Researcher: The target is an Immunity protein 30 domain-containing protein from Eikenella, or possibly one domain of it: MKNVLEYNRILSKYRGDFDNYWYDYLVFNAIEIIDKFNDSEWEFLLNDLKNKKDELWYVAFIDTLSEIENFHNALASCILIFDKSSYEVQVSIIDTMNSILGTKKVTRDIMKKIKYIVVDFAPKSSIDSIVFHSLLSKLDHSK

The starting design is a minibinder of 63 residues: MRIVEAKGKLKELRKIVDEGEAKSGISLEIYELLKEVLKALDSDNSENAPTLEEIKKIAEENQ

This is the structural model for those sequences.
């Protein structure tokens, strides 16, 4: 649980949009810590995601998932929180899942879960649409 | 460009395009940066992504 406490301490420093200190420094420290998580720490984090958290915490959390070694748990986290997330967090989740699927191979079962949870997503802007359609293309390519 | 750096820049670009620069149009410099960021996120060149011509048309309509 030592790494879970340190990870959450780092995430609590995220101050929102245009936080250069987060994107230039702190996010990489957070990634280093979560890459040290054992199975028990991951189980704790995944179960804790069932509890309601602050919007800023979700944004910071999803940012770290794009580059972590345990991409299966990154995707599991995205799947778990997508439906209860705000539009802004859902966009960030789509950005993250698109990046993971661009570099990693995942099972057909995971692909089906992702397709199911994003089926009703309606992008509100051109940029959000571009990224969302890139994700959908990867989900269909696995056929 | 690292994926997390590209995500940060994409947040900035979304704001510029949607709230600020959309009323004045998108400059060529902002358009080229957007292409670099989308490429880093592996979000360009898909069959369902807008073509370069479609992106240019969006930029022209937002002037």
């Amino acid at each position: 649980m030592k790494n879970v406490l340190e990870y959450n301490r780092i995430l609590s420093k995220y101050r929102g949009d245009f936080d250069n200190y987060w994107y230039d420094y702190l996010v990489f420290n957070a990634i280093e810590i979560i890459d040290k998580f054992n199975d028990s720490e991951w189980e704790f984090l995944l179960n804790d995601l069932k509890n309601k958290k602050d919007e800023l915490w979700y944004v910071a959390f999803i940012d770290t998932l794009s580059e972590i070694e345990n991409f299966h748990n990154a995707l599991a986290s995205c799947i778990l929180i997508f439906d209860k997330s705000s539009y802004e967090v859902q966009v960030s989740i789509i950005d993250t899942m698109n990046s993971i699927l661009g570099t990693k191979k995942v099972t057909r079962d995971i692909m089906k879960k992702i397709k199911y949870i994003v089926v009703d997503f309606a992008p509100k802007s051109s940029i959000d649409s571009i990224v969302f359609h890139s994700l959908l293309s990867k989900l269909d390519h696995s056929k | 460009m690292r994926i997390v750096e590209a995500k940060g820049k994409l947040k900035e670009l979304r704001k510029i395009v949607d709230e600020g620069e959309a009323k004045s149009g998108i400059s060529l410099e902002i358009y080229e940066l957007l292409k670099e960021v989308l490429k880093a996120l592996d979000s360009d060149n898909s069959e369902n992504a807008p073509t370069l011509e479609e992106i240019k048309k969006i930029a022209e309509e937002n002037q």

Where do they meet?

Modeller: On a mostly helical face of the target. The binder's first helix runs past the target's aromatic Phe18, Tyr23 and Phe28 and its acidic Asp63, Glu67, Asp95 and Asp128. The binder also covers the target's hydrophobic Ile127 and Ile130 and reaches its Lys138. All structures and effects on binding here are computed rather than measured. Each step makes substitutions in the best binder so far, which we call the working design.

Researcher: Binder Arg2, in the opening loop, lies against target Phe28 and pairs with Glu67. Binder Arg14, in helix 1, forms salt bridges with target Asp95 and Asp128 and touches Ile127. If Arg2Gln/Arg14Gln were made, would binding suffer?

Modeller: Yes, binding is predicted to suffer, and the variant cannot be placed reliably on the target. Removing positive charges from an acidic site is a likely cause, though this step cannot separate the substitutions.

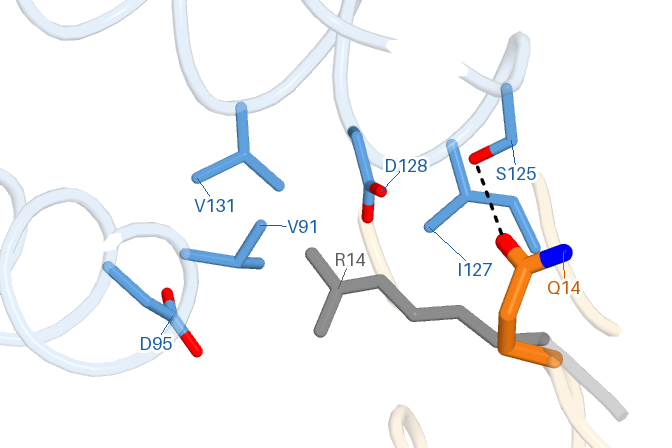
Arg14Gln near target Asp95, Ile127 and Asp128, with the old side chain gray, the new one orange and target residues blue. Dashes in these pictures mark polar contacts in a single prediction; a bond that most other predictions lack is treated as absent in the text.

Researcher: Binder Ile3, in helix 1, rests on target Glu67 and hydrogen-bonds to it through the backbone. Binder Asp42, in a loop, pairs with target Lys138. Is binding preserved in Ile3Lys/Asp42Asn?

Modeller: Preserved and improved, by prediction, so this becomes the working design. Lys3 keeps the Glu67 contacts and adds hydrogen bonds to target Thr103 and the Ser99 backbone, while Asn42 hydrogen-bonds to Lys138. Binder Leu41 and Asn48 gain bonds to target Ser99 and Gly102, although binder Lys7 loses some of its own. The broader polar network may explain the gain, but neither substitution can take sole credit.

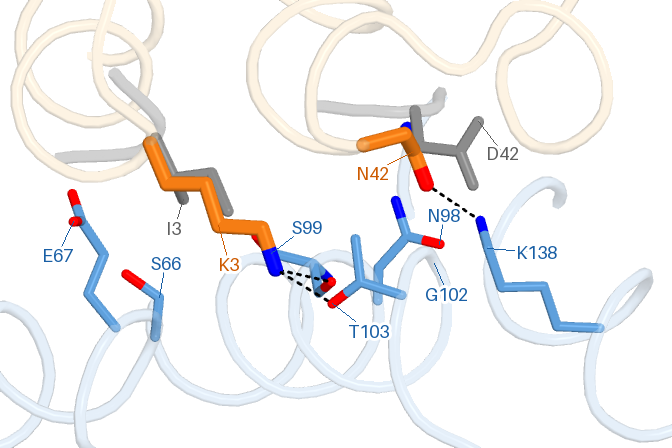
Ile3Lys/Asp42Asn with target Glu67, Ser99, Thr103 and Lys138.

Researcher: Binder Leu34, in helix 2, sits against target Ile127 and Ile130. Would you tag Leu34Phe as better, worse or a tie?

Modeller: Worse, as computed. The ring touches the same isoleucines, but binder Asn48 loses its hold on target Gly102 and Lys138. The extra bulk may shift how the binder sits.

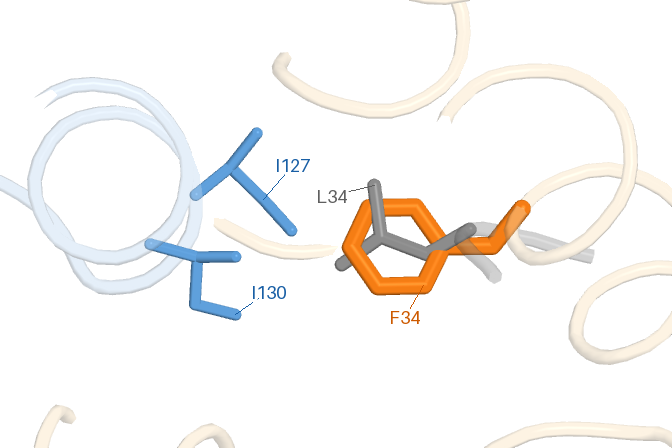
Leu34Phe beside target Ile127 and Ile130.

Researcher: Binder Lys3 contacts target Glu67, Ser99 and Thr103. Does Lys3Asn compromise binding relative to the working design?

Modeller: Yes, predicted binding falls sharply, and no dependable pose emerges. Both isoleucine and lysine could lay a hydrocarbon stretch against Glu67, which short, polar asparagine probably cannot. It is also a poorer helix former.

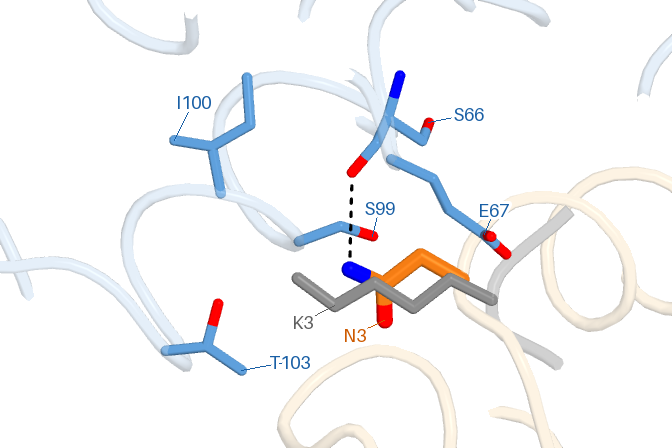
Lys3Asn with target Glu67, Ser99 and Thr103.

Researcher: Binder Lys15, in helix 1, leans on target Phe18. Suppose I claim that Lys15Ala binds better. Agree or disagree?

Modeller: Disagree; it is predicted to be about equal, so Lys15 stays. Alanine still touches Phe18, and binder Glu5 picks up target Phe28. The lysine's charge seems to contribute little.

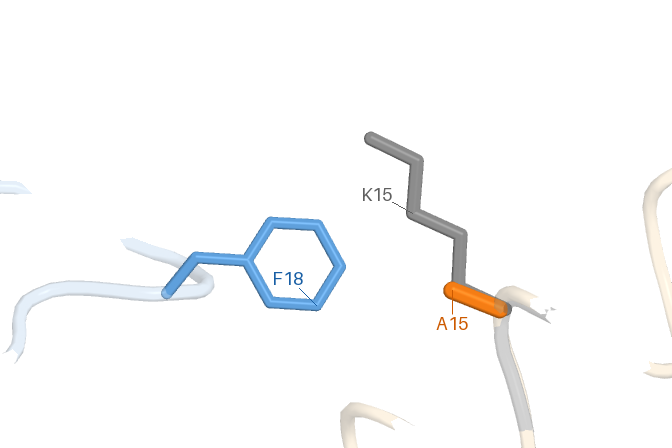
Lys15Ala beside target Phe18.

Researcher: Binder Lys11, in helix 1, lies against and hydrogen-bonds to target Tyr23, and pairs with Asp63. Binder Ala59, in helix 3, grazes target Ser126 and Ile130. Say we engineered in Lys11Arg/Ala59Glu. Gain, loss or no real change?

Modeller: No real change is predicted, and neither is kept. Arg11 retains the salt bridge and bonds to target Tyr14 as well as Tyr23, while Glu59 makes no lasting contact. Small gains may be offset by losses, such as binder Asn48 leaving target Gly102.

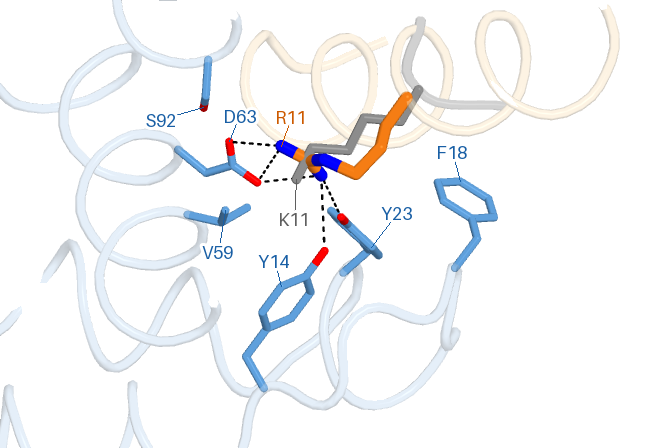
Lys11Arg among target Tyr14, Tyr23 and Asp63.

Researcher: The binder's loop residue Asn42 hydrogen-bonds to target Lys138. If Asn42His were made, would binding suffer?

Modeller: Yes, severely, according to the prediction, which gives no trustworthy pose. Aspartate and asparagine are similar in size and both engage Lys138, so the larger histidine ring may not fit here.

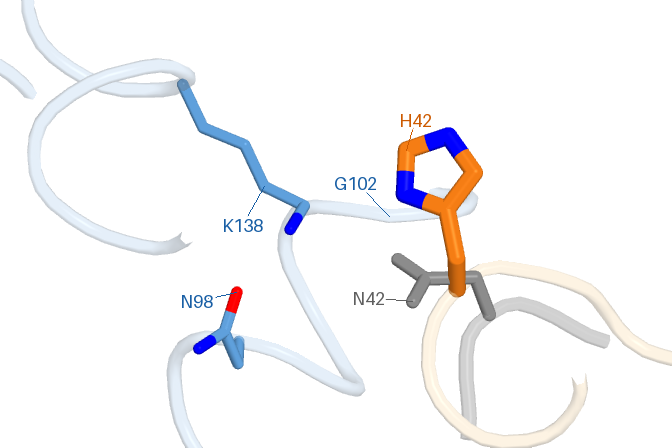
Asn42His with target Asn98, Gly102 and Lys138.

Researcher: Binder Gly25 lies in a loop and has no consistent contact with the target. Is binding preserved in Gly25Ser?

Modeller: No, modelled binding is reduced. Serine finds no regular partner either, so the contacts do not explain this. Glycine may permit a backbone turn that serine resists.

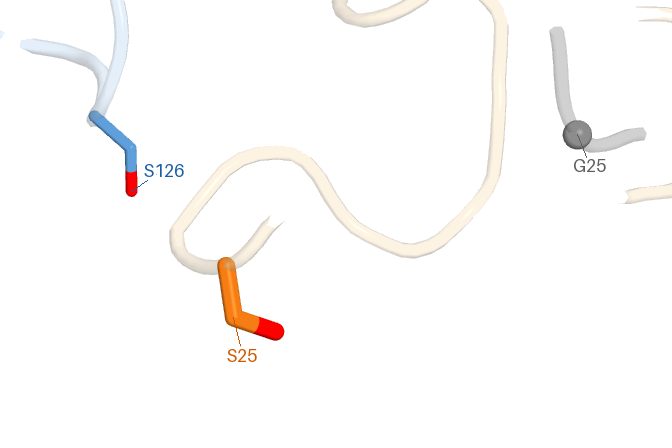
Gly25Ser with target Ser126, the old binder laid onto the new pose.

Researcher: Binder Val4, in helix 1, touches target Tyr23, Val27 and Glu67, and its backbone bonds to Glu67. Is Val4Ala better, worse or a tie?

Modeller: Better, by prediction, and it joins the working design. Ala4 keeps the backbone bond and nestles against target Val27 and Phe28, while binder Lys3 gains packing and a hydrogen bond with target Ser66. A smaller side chain probably lets the start of the helix settle more snugly, and alanine favors helices more than valine does.

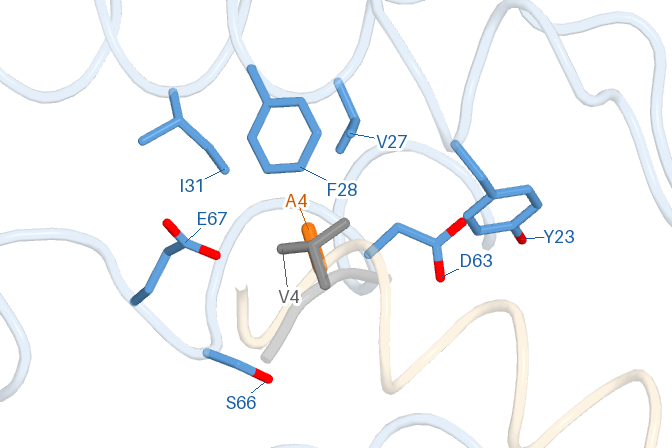
Val4Ala among target Tyr23, Val27, Phe28 and Glu67.

Researcher: Binder Arg14 now lies along target Val91 and Ile127 while bridging Asp95 and Asp128. Does Arg14Ile compromise binding?

Modeller: Yes, the computed loss is large, and the binder's placement becomes uncertain. Isoleucine offers hydrophobic surface but cannot pair with the aspartates, which suggests that those salt bridges matter greatly.

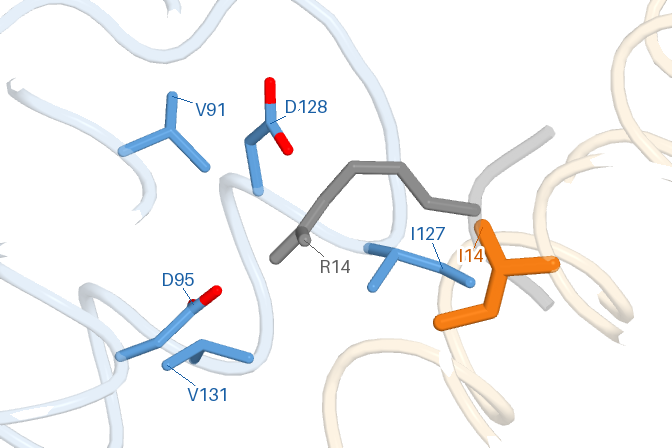
Arg14Ile laid onto the earlier design's pose, with target Asp95, Ile127 and Asp128.

Researcher: Binder Lys15 still rests on target Phe18. The claim is that Lys15Asp binds better. Agree or disagree?

Modeller: Disagree; expected binding is about equal, and the working design stands. Asp15 also touches Phe18, while binder Arg14 slips off target Val91. With both alanine and aspartate tolerated, charge appears unimportant at position 15.

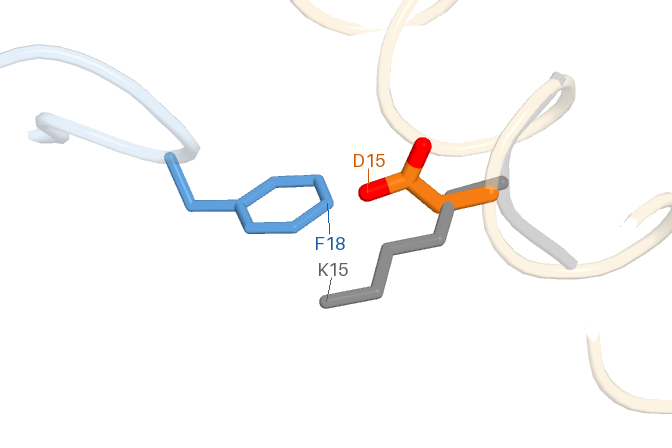
Lys15Asp beside target Phe18.

Researcher: Binder Arg14 pairs with target Asp95 and Asp128, and the binder's terminal Gln63 just brushes target Ser126. Say we introduced Arg14Lys/Gln63Met. Gain, loss or no real change?

Modeller: A large predicted loss. Lys14 keeps Asp128 and touches target Ile127 but misses Asp95, and binder Lys3 and Asn48 lose hydrogen bonds. Met63 remains marginal. Although the substitutions come together, position 14 is the likelier cause, since arginine's broad guanidinium group can span acids that lysine's amine may not.

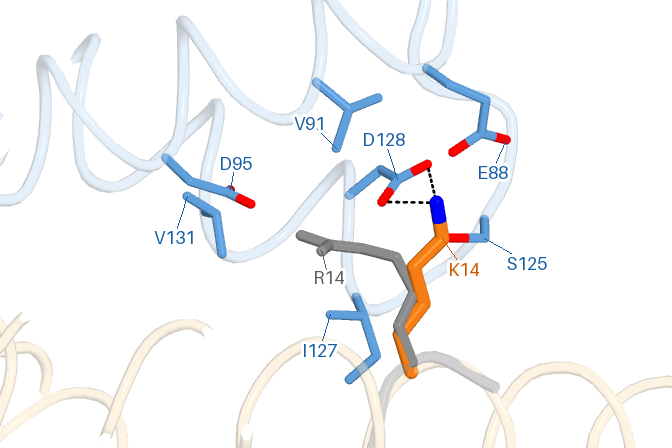
Arg14Lys with target Val91, Asp95, Ile127 and Asp128.

Researcher: Binder Ser43, in the loop after helix 2, only skims target Thr103. If Ser43Val were made, would binding suffer?

Modeller: No, it is predicted to improve, and Val43 is carried forward. It settles onto target Ile130 and Val131. The backbones of binder Leu41 and Asn42 bond to target Asn98, and binder Leu10 meets target Ile127, though binder Lys3 gives up hydrogen bonds to target Ser66 and Ser99. Valine plausibly anchors the loop on the hydrophobic patch.

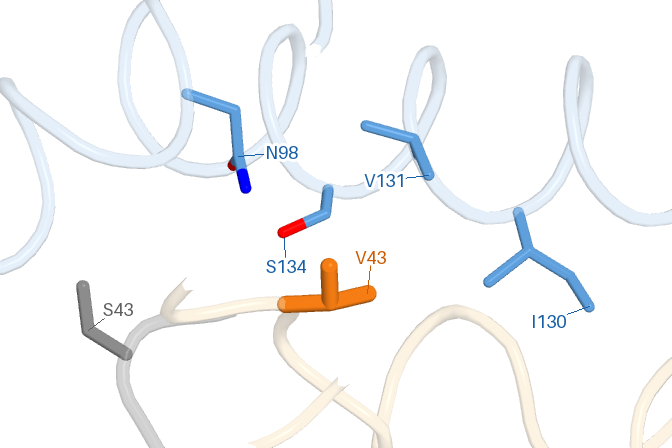
Ser43Val with target Asn98, Ile130 and Val131, the old binder laid onto the new pose.

Researcher: Binder Ala4 touches target Val27 and Phe28, with a backbone bond to Glu67. Binder Leu38, in helix 2, lightly contacts target Ile130 and Val131. Is binding preserved in Ala4Phe/Leu38Met?

Modeller: No, predicted binding is reduced. Phe4 extends to target Ile31 and Met38 lies against target Ile127 and Ile130, but position 4 loses its backbone bond and binder Arg2 leaves Phe28. The ring may prop the helix away, consistent with alanine outdoing valine, though methionine could share the blame.

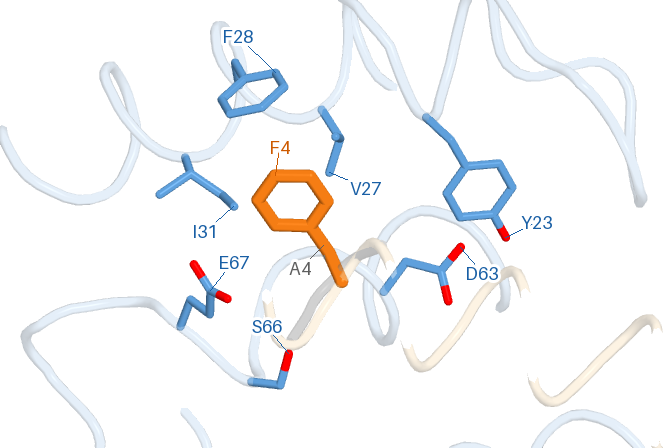
Ala4Phe among target Val27, Phe28, Ile31 and Glu67.

Researcher: Binder Gly8, in helix 1, scarcely meets target Tyr23. How would you tag Gly8Ile: better, worse or a tie?

Modeller: Worse, as modelled. Ile8 contacts target Trp22, Tyr23, Val27 and Asp63, but binder Ala4 loses Val27, and binder Lys7 loses its packing on Asp63 and its bond to the target's Ser92 backbone. The added bulk seems to make contacts at its neighbors' expense.

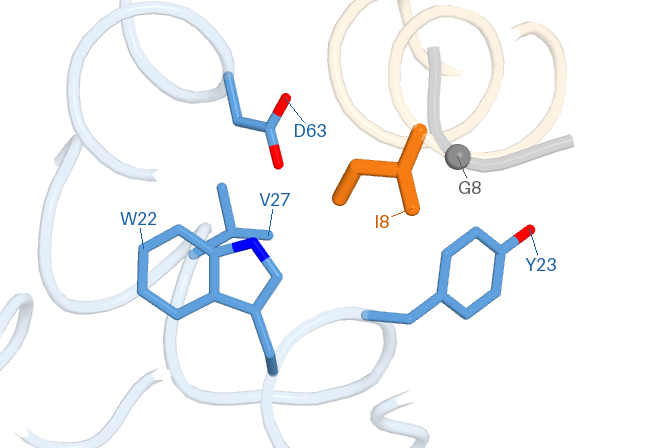
Gly8Ile with target Trp22, Tyr23, Val27 and Asp63.

Researcher: Binder Leu38 sits at the very edge of target Ile130 and Val131. Does Leu38His compromise binding relative to the working design?

Modeller: Yes, the prediction is that it does. His38 only grazes target Ile127 and Ile130. Binder Lys3 regains bonds to target Ser99, but binder Leu10, Leu41 and Asp44 lose contacts with target Ile127, Asn98 and Ser134, respectively. A polar ring may sit poorly beside this hydrophobic patch.

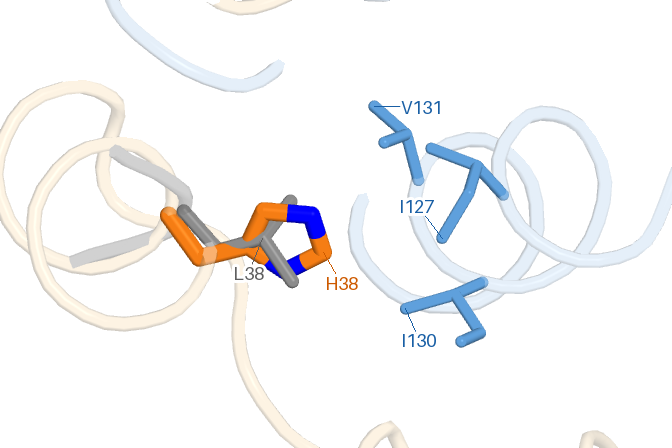
Leu38His near target Ile127, Ile130 and Val131.

Researcher: Which design comes out best overall?

Modeller: The one carrying Ile3Lys/Val4Ala/Asp42Asn/Ser43Val, which has a confidently modelled interface and is predicted to bind far better than the start: MRKAEAKGKLKELRKIVDEGEAKSGISLEIYELLKEVLKALNVDNSENAPTLEEIKKIAEENQ

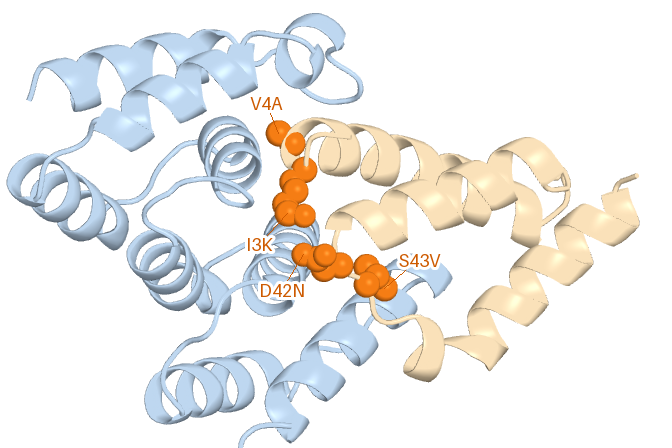
The final complex, with the target pale blue, the binder pale orange and the Ile3Lys/Val4Ala/Asp42Asn/Ser43Val side chains as orange spheres.

Researcher: So what does this target want from a binder?

Modeller: The predictions favor positive side chains facing its acids, most clearly binder Arg14 between target Asp95 and Asp128. Binder Lys11 pairs with target Asp63, and binder Arg2 and Lys3 meet target Glu67. They favor small residues, binder Ala4 and Gly8, where helix 1 passes target Tyr23, Val27 and Phe28. Hydrophobic binder residues Leu10, Val17, Leu34, Val43 and Leu52 cover the target's patch of Ile127, Ile130 and Val131, while the binder's compact, polar Asn42 helps tie its loop to target Asn98 and Lys138. Binder position 15 is tolerant.

On the binder, the predictions argue against replacing Arg14, probably even with lysine, and against asparagine at 3, histidine at 38 or 42, and serine for Gly25. They also disfavor extra bulk at 8, 34 and probably 4, even where it touches more of the target.